# Antibody substitutions against a DUF370 protein

The target is a DUF370 domain-containing protein from Thermotogota.

Target sequence: MDRVVNVGFESFVVKDRILAVLPVESSAVRRLKQLGMETGKIVNLTFGKRTKAILITNSGHVIFSFLPPKRIIEKLFRN

Starting Fv, numbered sequentially along each chain: VH: QVQLVQSGAEVKKPGASVKVSCKASGYTFTDYAIHWVRQAPGQGLEWMGYIDPDNGATKYNEKFRGKATMTSDTSASTAYMELSSLRSDDTAVYYCARGDEGELYLQYWGQGTTVTVSS VL: DIVMTQSPSTLSASVGDRVTITCKASQDIYKFLAWYQQKPGKAPKLLISDATYLQSGVPSRFSGSGSGTEFTLTISSLQPDDFATYFCQQHFRTPPTFGQGTKLEIK

Folding the sequences together gives this model.
């Protein structure tokens, strides 16, 4: 029932597919971005805003978000 | 202590324009969209659109495209809505409101600005 | 646009009563429904988001339920401060749309 979380106005991610949430300043982000580009698995959900977090899915997709990591964690664990 | 303070009531004649201001305080202005909602006398609420102060992007309810123009001034932490070619059925209270981060529900509301259009 | 229909339009009740207000959406909006309270001459106040999530500072006698197309706002024991007009609003897609309102009056 409550299997999605809103990460940008009308954009949703599936909760149980999220493996990790990283701040954009994380040292791993450069490498993860490179891997996503090489595999064609980048999903940009920033809508032109500055990236604040990276979500990693269990399918290997790299999702860019304008929401801060703590906001995403709040949404994932609400209710 | 998030606060949205709107400009005062306006009385206008048909055909005129009005620009309503919404000054924000108590938070980082560019982190949240400012929405505009109208309420005609004795009526319900109608969403008019939002502006994202971070990049100036707007989204309008198609009903108000061409009628309303939304802008913001980040240095003044102020959003504006201009209504053009006013008609008597534009008489309403106009609210600005701050949406939750990335959401379409509205956490904080200005006090409202009454715009009266009469000949 | 997603049409939101509230019932009843007017509800008369006494202090201490349990009241329920219903909101129906014209299509599936999952859990993405908000409830607002508005008193005469005042801006609306957000009570609930995501159908059930009570906003900070809102009394616990307010609760929301539902998903999909049918939603309810419940006030478990009505207080004098609760006489107001209540609006539901879908926040699933633009334009976010409001119900027509339910006026809660003293019986």
């Amino acid at each position: 029932m409550d299997r999605v979380v809103n990460v940008g106005f009308e954009s949703f991610v599936v909760k149980d597919r999220i493996l990790a949430v990283l701040p954009v300043e994380s040292s791993a982000v450069r490498r993860l971005k490179q891997l996503g580009m090489e595999t064609g698995k980048i999903v940009n959900l920033t809508f032109g805003k500055r990236t604040k977090a990276i979500l990693i899915t269990n399918s290997g997709h790299v999702i860019f978000s304008f929401l801060p990591p703590k906001r995403i964690i709040e949404k994932l664990f609400r209710n | 202590q998030v606060q949205l303070v709107q400009s005062g009531a306006e009385v206008k004649k048909p055909g005129a324009s009005v620009k309503v201001s919404c000054k924000a305080s108590g938070y980082t202005f560019t982190d949240y969209a400012i929405h505009w909602v109208r309420q005609a006398p004795g009526q319900g609420l109608e969403w008019m659109g939002y502006i994202d102060p971070d990049n100036g992007a707007t989204k309008y309810n198609e009903k108000f495209r061409g009628k309303a123009t939304m802008t913001s001034d980040t240095s003044a932490s102020t959003a504006y809505m201009e209504l053009s070619s006013l008609r008597s059925d534009d008489t309403a209270v106009y609210y600005c409101a701050r949406g939750d981060e990335g959401e379409l529900y509205l956490q904080y509301w200005g006090q409202g600005t009454t715009v009266t259009v009469s000949s | 646009d997603i049409v939101m229909t509230q019932s009843p339009s007017t509800l008369s009740a006494s202090v201490g009563d349990r009241v329920t207000i219903t909101c129906k959406a014209s299509q599936d909006i999952y859990k993405f429904l908000a409830w607002y309270q508005q008193k005469p001459g005042k801006a609306p106040k957000l009570l609930i988001s995501d159908a059930t999530y009570l906003q900070s500072g809102v009394p616990s006698r307010f609760s929301g339920s539902g998903s999909g197309t049918e939603f309810t706002l419940t006030i478990s024991s009505l207080q004098p401060d609760d006489f107001a007009t209540y609006f539901c609003q879908q926040h699933f897609r633009t334009p976010p749309t409001f119900g027509q309102g339910t006026k809660l009056e003293i019986k």

All structures and binding effects are computed, not measured, and may be mistaken.

## VH A33P and E103P

VH Ala33 rests against target Phe9, while VH Glu103 contacts target Asn6 and forms a salt bridge with Lys75. Predicted affinity decreases sharply, and no reliable complex emerges. Proline removes the acid at 103 and may distort the backbone at either site.

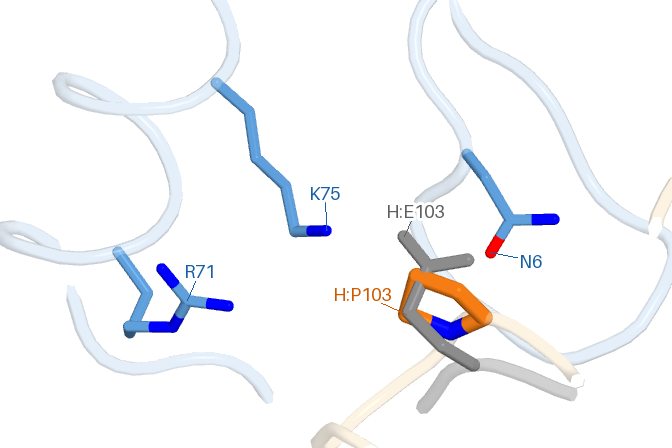
VH E103P (old side chain gray, new orange) near target Asn6, Arg71 and Lys75 (blue). In every panel, a dashed line is a polar contact in that particular model; a bond that most other predictions lack is treated as absent in the text.

## VH Y50F and D100T

Back in the starting design, VH Tyr50 lies against target Phe9, and VH Asp100 pairs with target Arg71. The substitutions are predicted to be strongly deleterious. The binding mode is uncertain, but losing the salt bridge or the tyrosine hydroxyl could be responsible.

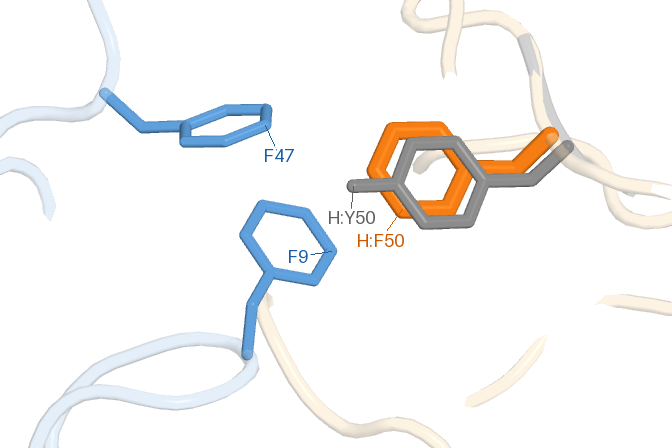
VH Y50F beside target Phe9 and Phe47.

## VH D52I and E103D

VH Asp52 pairs with target Lys49, and VH Glu103 contacts target Asn6 and Lys75. Predicted binding is essentially unchanged, so the starting design stays. VH Ile52 packs against target Phe9 and Lys49, while VH Asp103 pairs with target Arg71 and Lys75, perhaps offsetting the lost salt bridge.

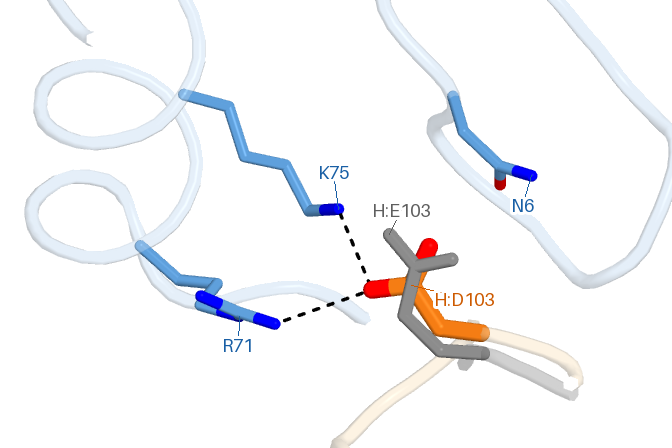
VH E103D with target Asn6, Arg71 and Lys75.

## VH N55E and E101D

VH Asn55 grazes the target's Phe47–Lys49 loop. VH Glu101 pairs with target Lys52 and touches Leu67. This mutant is expected to reduce affinity greatly and yields no dependable structure. Glutamate may crowd the loop, or the shorter aspartate may miss its partners.

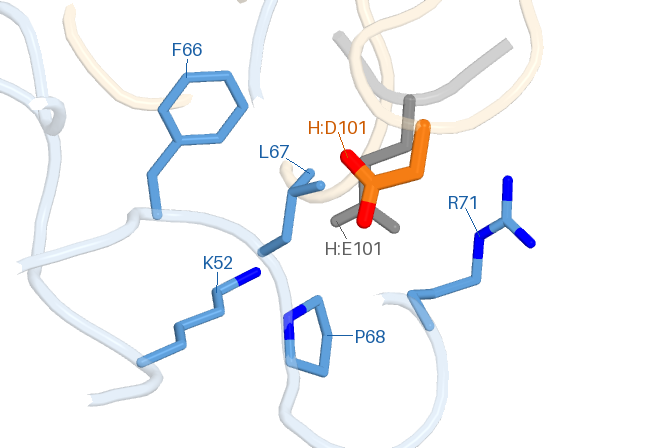
VH E101D near target Lys52 and Leu67.

## VH D54E and A57K

VH Asp54 forms a salt bridge with target Lys49, while VH Ala57 has no lasting contact. Predicted affinity increases, making this the best design so far, and both substitutions carry forward.

VH Glu54 keeps the bridge, packs against target Lys49 and hydrogen-bonds to the Arg50 backbone, plausibly through its longer reach. VH Lys57 only brushes target Phe47 and Gly48, but VH Asn55 gains a hydrogen bond to the Gly48 backbone. Either substitution may contribute.

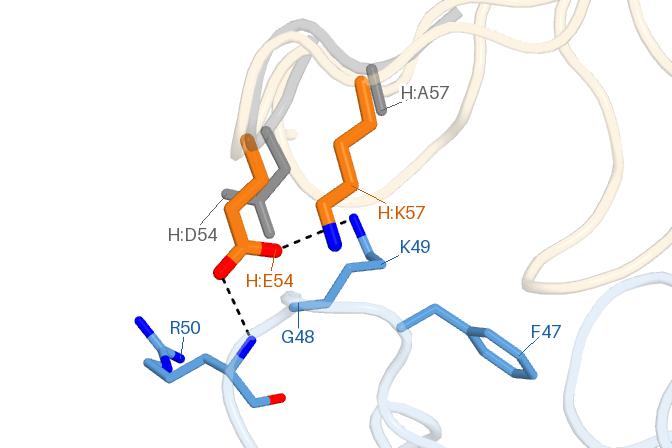
VH D54E and A57K along target Phe47 to Arg50.

## VH D52G and E101K

VH Asp52 pairs with target Lys49, and VH Glu101 now lies against target Leu67 and Pro68. Predicted binding is greatly reduced, with no convincing pose. Removing two acids and adding a lysine probably suits this basic surface poorly.

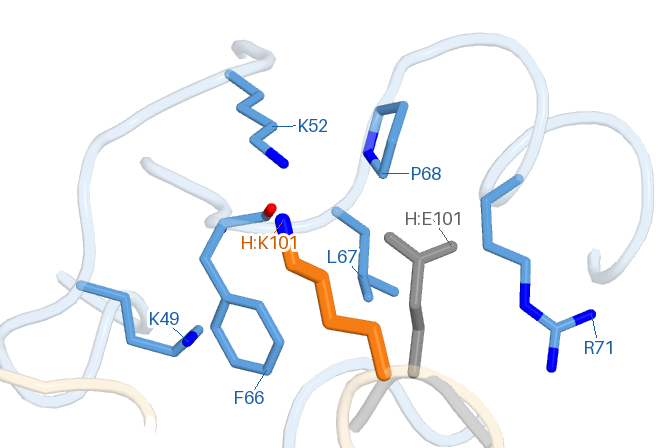
VH E101K, overlaid on the earlier pose, near target Lys52, Leu67 and Pro68.

## VH N55S and E103K

VH Asn55 hydrogen-bonds to the target backbone at Phe47 and Gly48. VH Glu103 hydrogen-bonds to target Asn6 and pairs with Lys75. Predicted affinity decreases steeply, leaving the new contacts unclear. Serine may be too short, and target Lys75 may repel the new lysine.

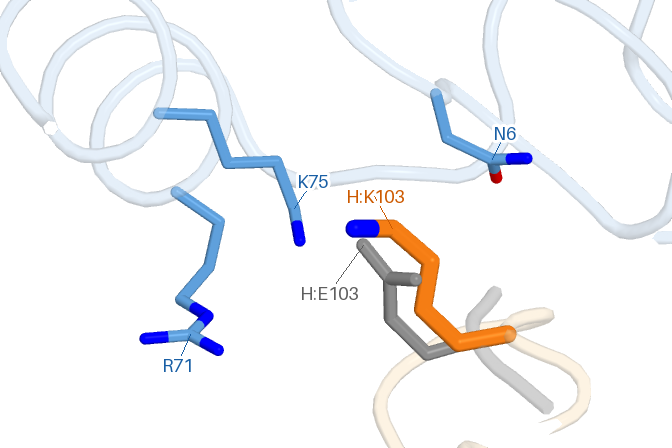
VH E103K beside target Asn6, Arg71 and Lys75.

## VH N55D and K57M

VH Asn55 bonds to the backbone of target Phe47 and Gly48, residues that VH Lys57 skims. The pair is predicted to be highly deleterious. VH Asp55 pairs with target Lys49 and VH Met57 makes no stable contact, while VH Thr30 and Asp31 lose bonds to target Lys49 and Lys52, respectively. An extra acid may disturb the network around Lys49.

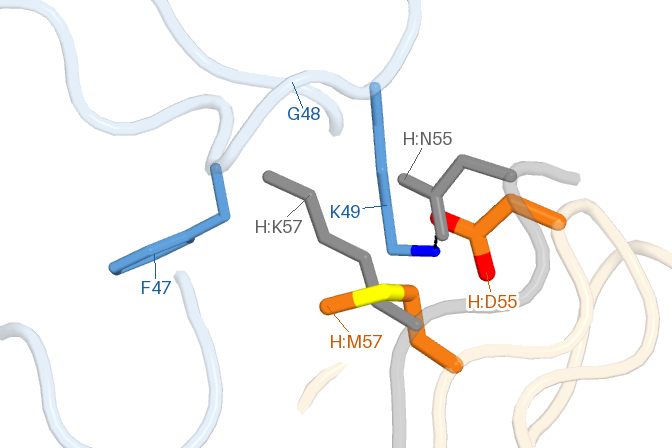
VH N55D and K57M near target Phe47, Gly48 and Lys49.

## VH N55L and VL F92N

VH Asn55 bonds to the target backbone, and VL Phe92 sits against target Phe12. Predicted binding is reduced. VH Leu55 packs against target Gly48 and Lys49, but its side chain cannot hydrogen-bond, and VL Asn92 scarcely reaches Phe12. Either loss could matter.

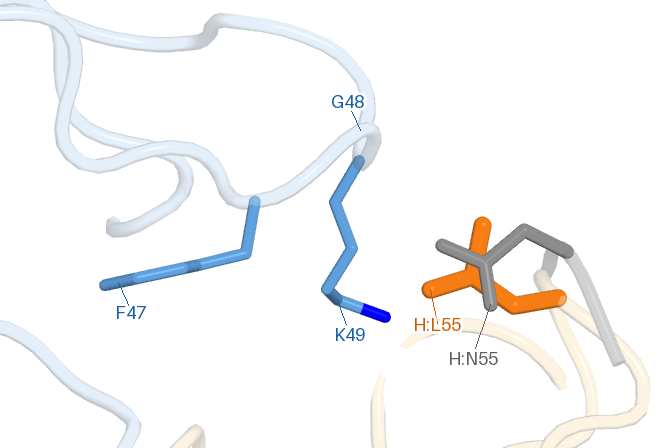
VH N55L with target Phe47, Gly48 and Lys49.

## VH E101W and VL Y53E

VH Glu101 touches target Leu67 and Pro68, while VL Tyr53 lies against target Arg78. These substitutions are expected to reduce affinity. VH Trp101 additionally reaches target Phe66 and Arg71, but VL Glu53 hardly contacts Arg78, and VH Glu103 loses its hydrogen bond to target Asn6. The losses may outweigh the broader packing.

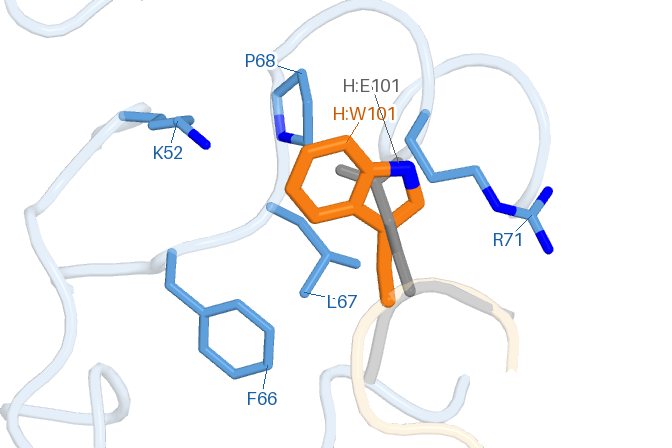
VH E101W among target Phe66, Leu67, Pro68 and Arg71.

## VH E54D and VL F92I

VH Glu54 engages target Lys49 and the Arg50 backbone, and VL Phe92 contacts target Phe12. Predicted affinity decreases. VH Asp54 keeps Lys49 but loses the backbone bond, suggesting again that length matters. VL Ile92 still meets Phe12, though perhaps less favorably than a ring.

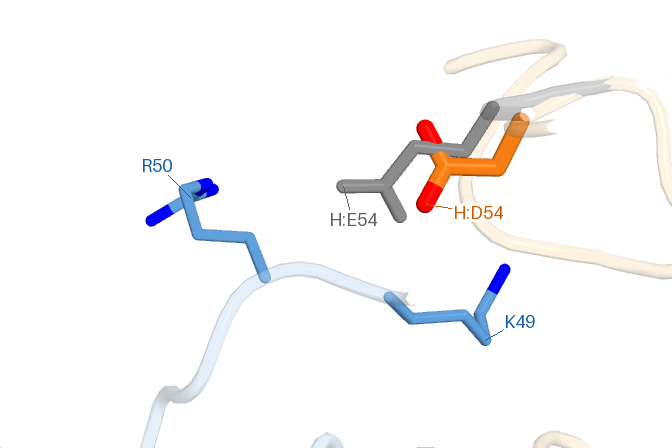
VH E54D beside target Lys49 and Arg50.

## VH K57Y and VL F32T

VH Lys57 grazes target Phe47 and Gly48, while VL Phe32 covers target Val4 and Phe12. The changes are predicted to be deleterious. VH Tyr57 finds no steady partner, VL Thr32 keeps only Phe12, and VL Lys31 loses its salt bridge to target Asp2. Threonine may be too small for this hydrophobic patch.

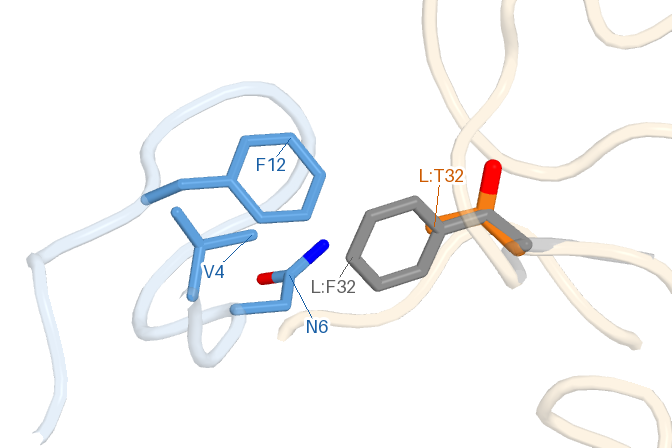
VL F32T near target Val4, Asn6 and Phe12.

## VH N55Y and E103N

VH Asn55 bonds to the target backbone, and VH Glu103 to target Asn6 and Lys75. Predicted binding is much reduced, and no trustworthy arrangement appears. Tyrosine may fit the target loop poorly, while neutral asparagine cannot form the Lys75 salt bridge.

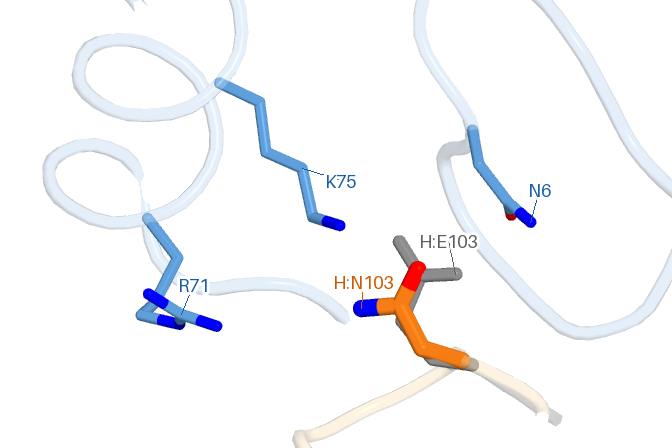
VH E103N with target Asn6, Arg71 and Lys75.

## VL Y53Q and T94N

VL Tyr53 packs against target Arg78, and VL Thr94 holds target Glu10 through packing and hydrogen bonds. Predicted affinity decreases. Both replacements preserve these interactions, so local contacts do not explain the result, although VH Tyr105 loses a hydrogen bond to target Arg71.

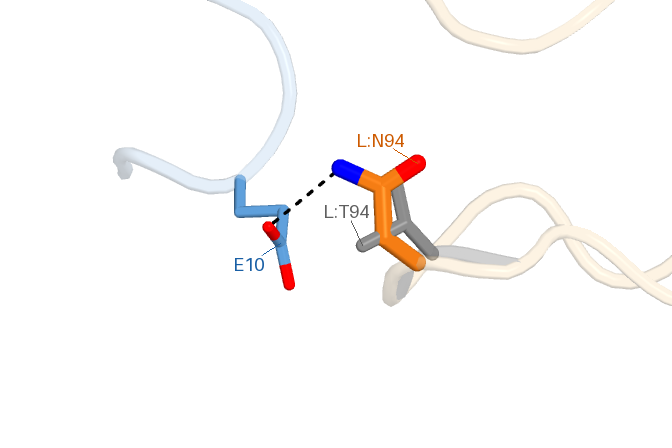
VL T94N beside target Glu10.

## VH G99D and E101Y

VH Gly99 has no persistent target contact, and VH Glu101 rests on target Leu67 and Pro68. This mutant is expected to enhance affinity greatly, and both substitutions are kept.

VH Tyr101 spans target Phe66, Leu67, Pro68 and Arg71, a largely nonpolar patch that plausibly suits a ring. Tryptophan reaches the same residues in a mutant that fares worse, so ring size or the accompanying substitutions may decide the outcome. VH Asp99 makes no steady contact, but might shape CDR-H3 or complement the target's positive charge.

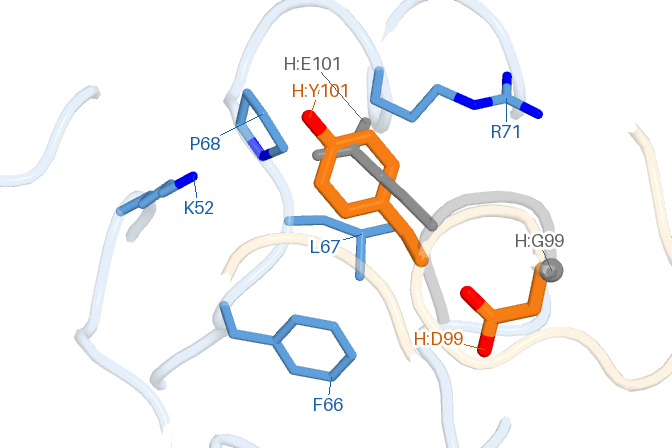
VH E101Y and G99D with target Phe66, Leu67, Pro68 and Arg71.

## The final design

The best design overall carries VH D54E, A57K, G99D and E101Y, and its predicted binding is greatly improved over the start.

Final sequence: VH: QVQLVQSGAEVKKPGASVKVSCKASGYTFTDYAIHWVRQAPGQGLEWMGYIDPENGKTKYNEKFRGKATMTSDTSASTAYMELSSLRSDDTAVYYCARDDYGELYLQYWGQGTTVTVSS VL: DIVMTQSPSTLSASVGDRVTITCKASQDIYKFLAWYQQKPGKAPKLLISDATYLQSGVPSRFSGSGSGTEFTLTISSLQPDDFATYFCQQHFRTPPTFGQGTKLEIK

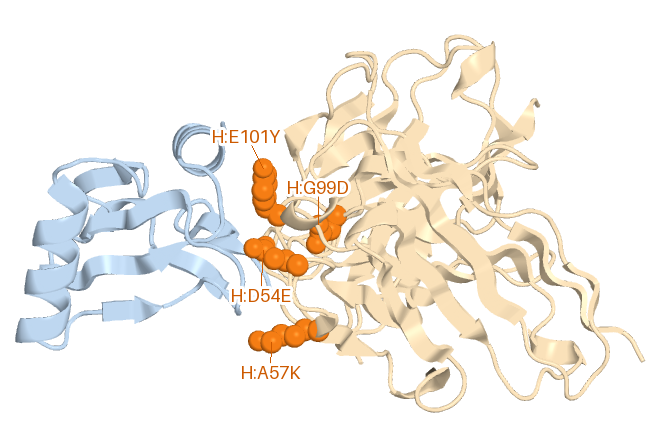
The final complex, with the target pale blue, the binder pale orange and substituted side chains as orange spheres.

## What this target wants

Because substitutions come in pairs, individual preferences are inferences. The predictions favor acids facing the target's basic residues: VH Asp31 at Arg50 and Lys52, VH Glu54 at Lys49, VH Asp100 at Arg71, VH Glu103 at Lys75, and VL Asp50 at Arg78. VH Asp52 also meets Lys49, though isoleucine there is tolerated alongside VH Asp103.

They also favor aromatic packing: VH Tyr101 on target Phe66 to Pro68, VH Tyr50 on Phe9, VL Phe32 and Phe92 around Phe12, and VL Tyr53 on Arg78. Hydrogen bonds from VH Glu54, Asn55 and Gly102 to the target backbone, and from VL Thr94 to target Glu10, support the modelled interface.

The predictions argue against lysine at VH 101, losing the acid at VH 100 or 103, replacing VH Asn55, and removing the rings at VL 32, 53 or 92.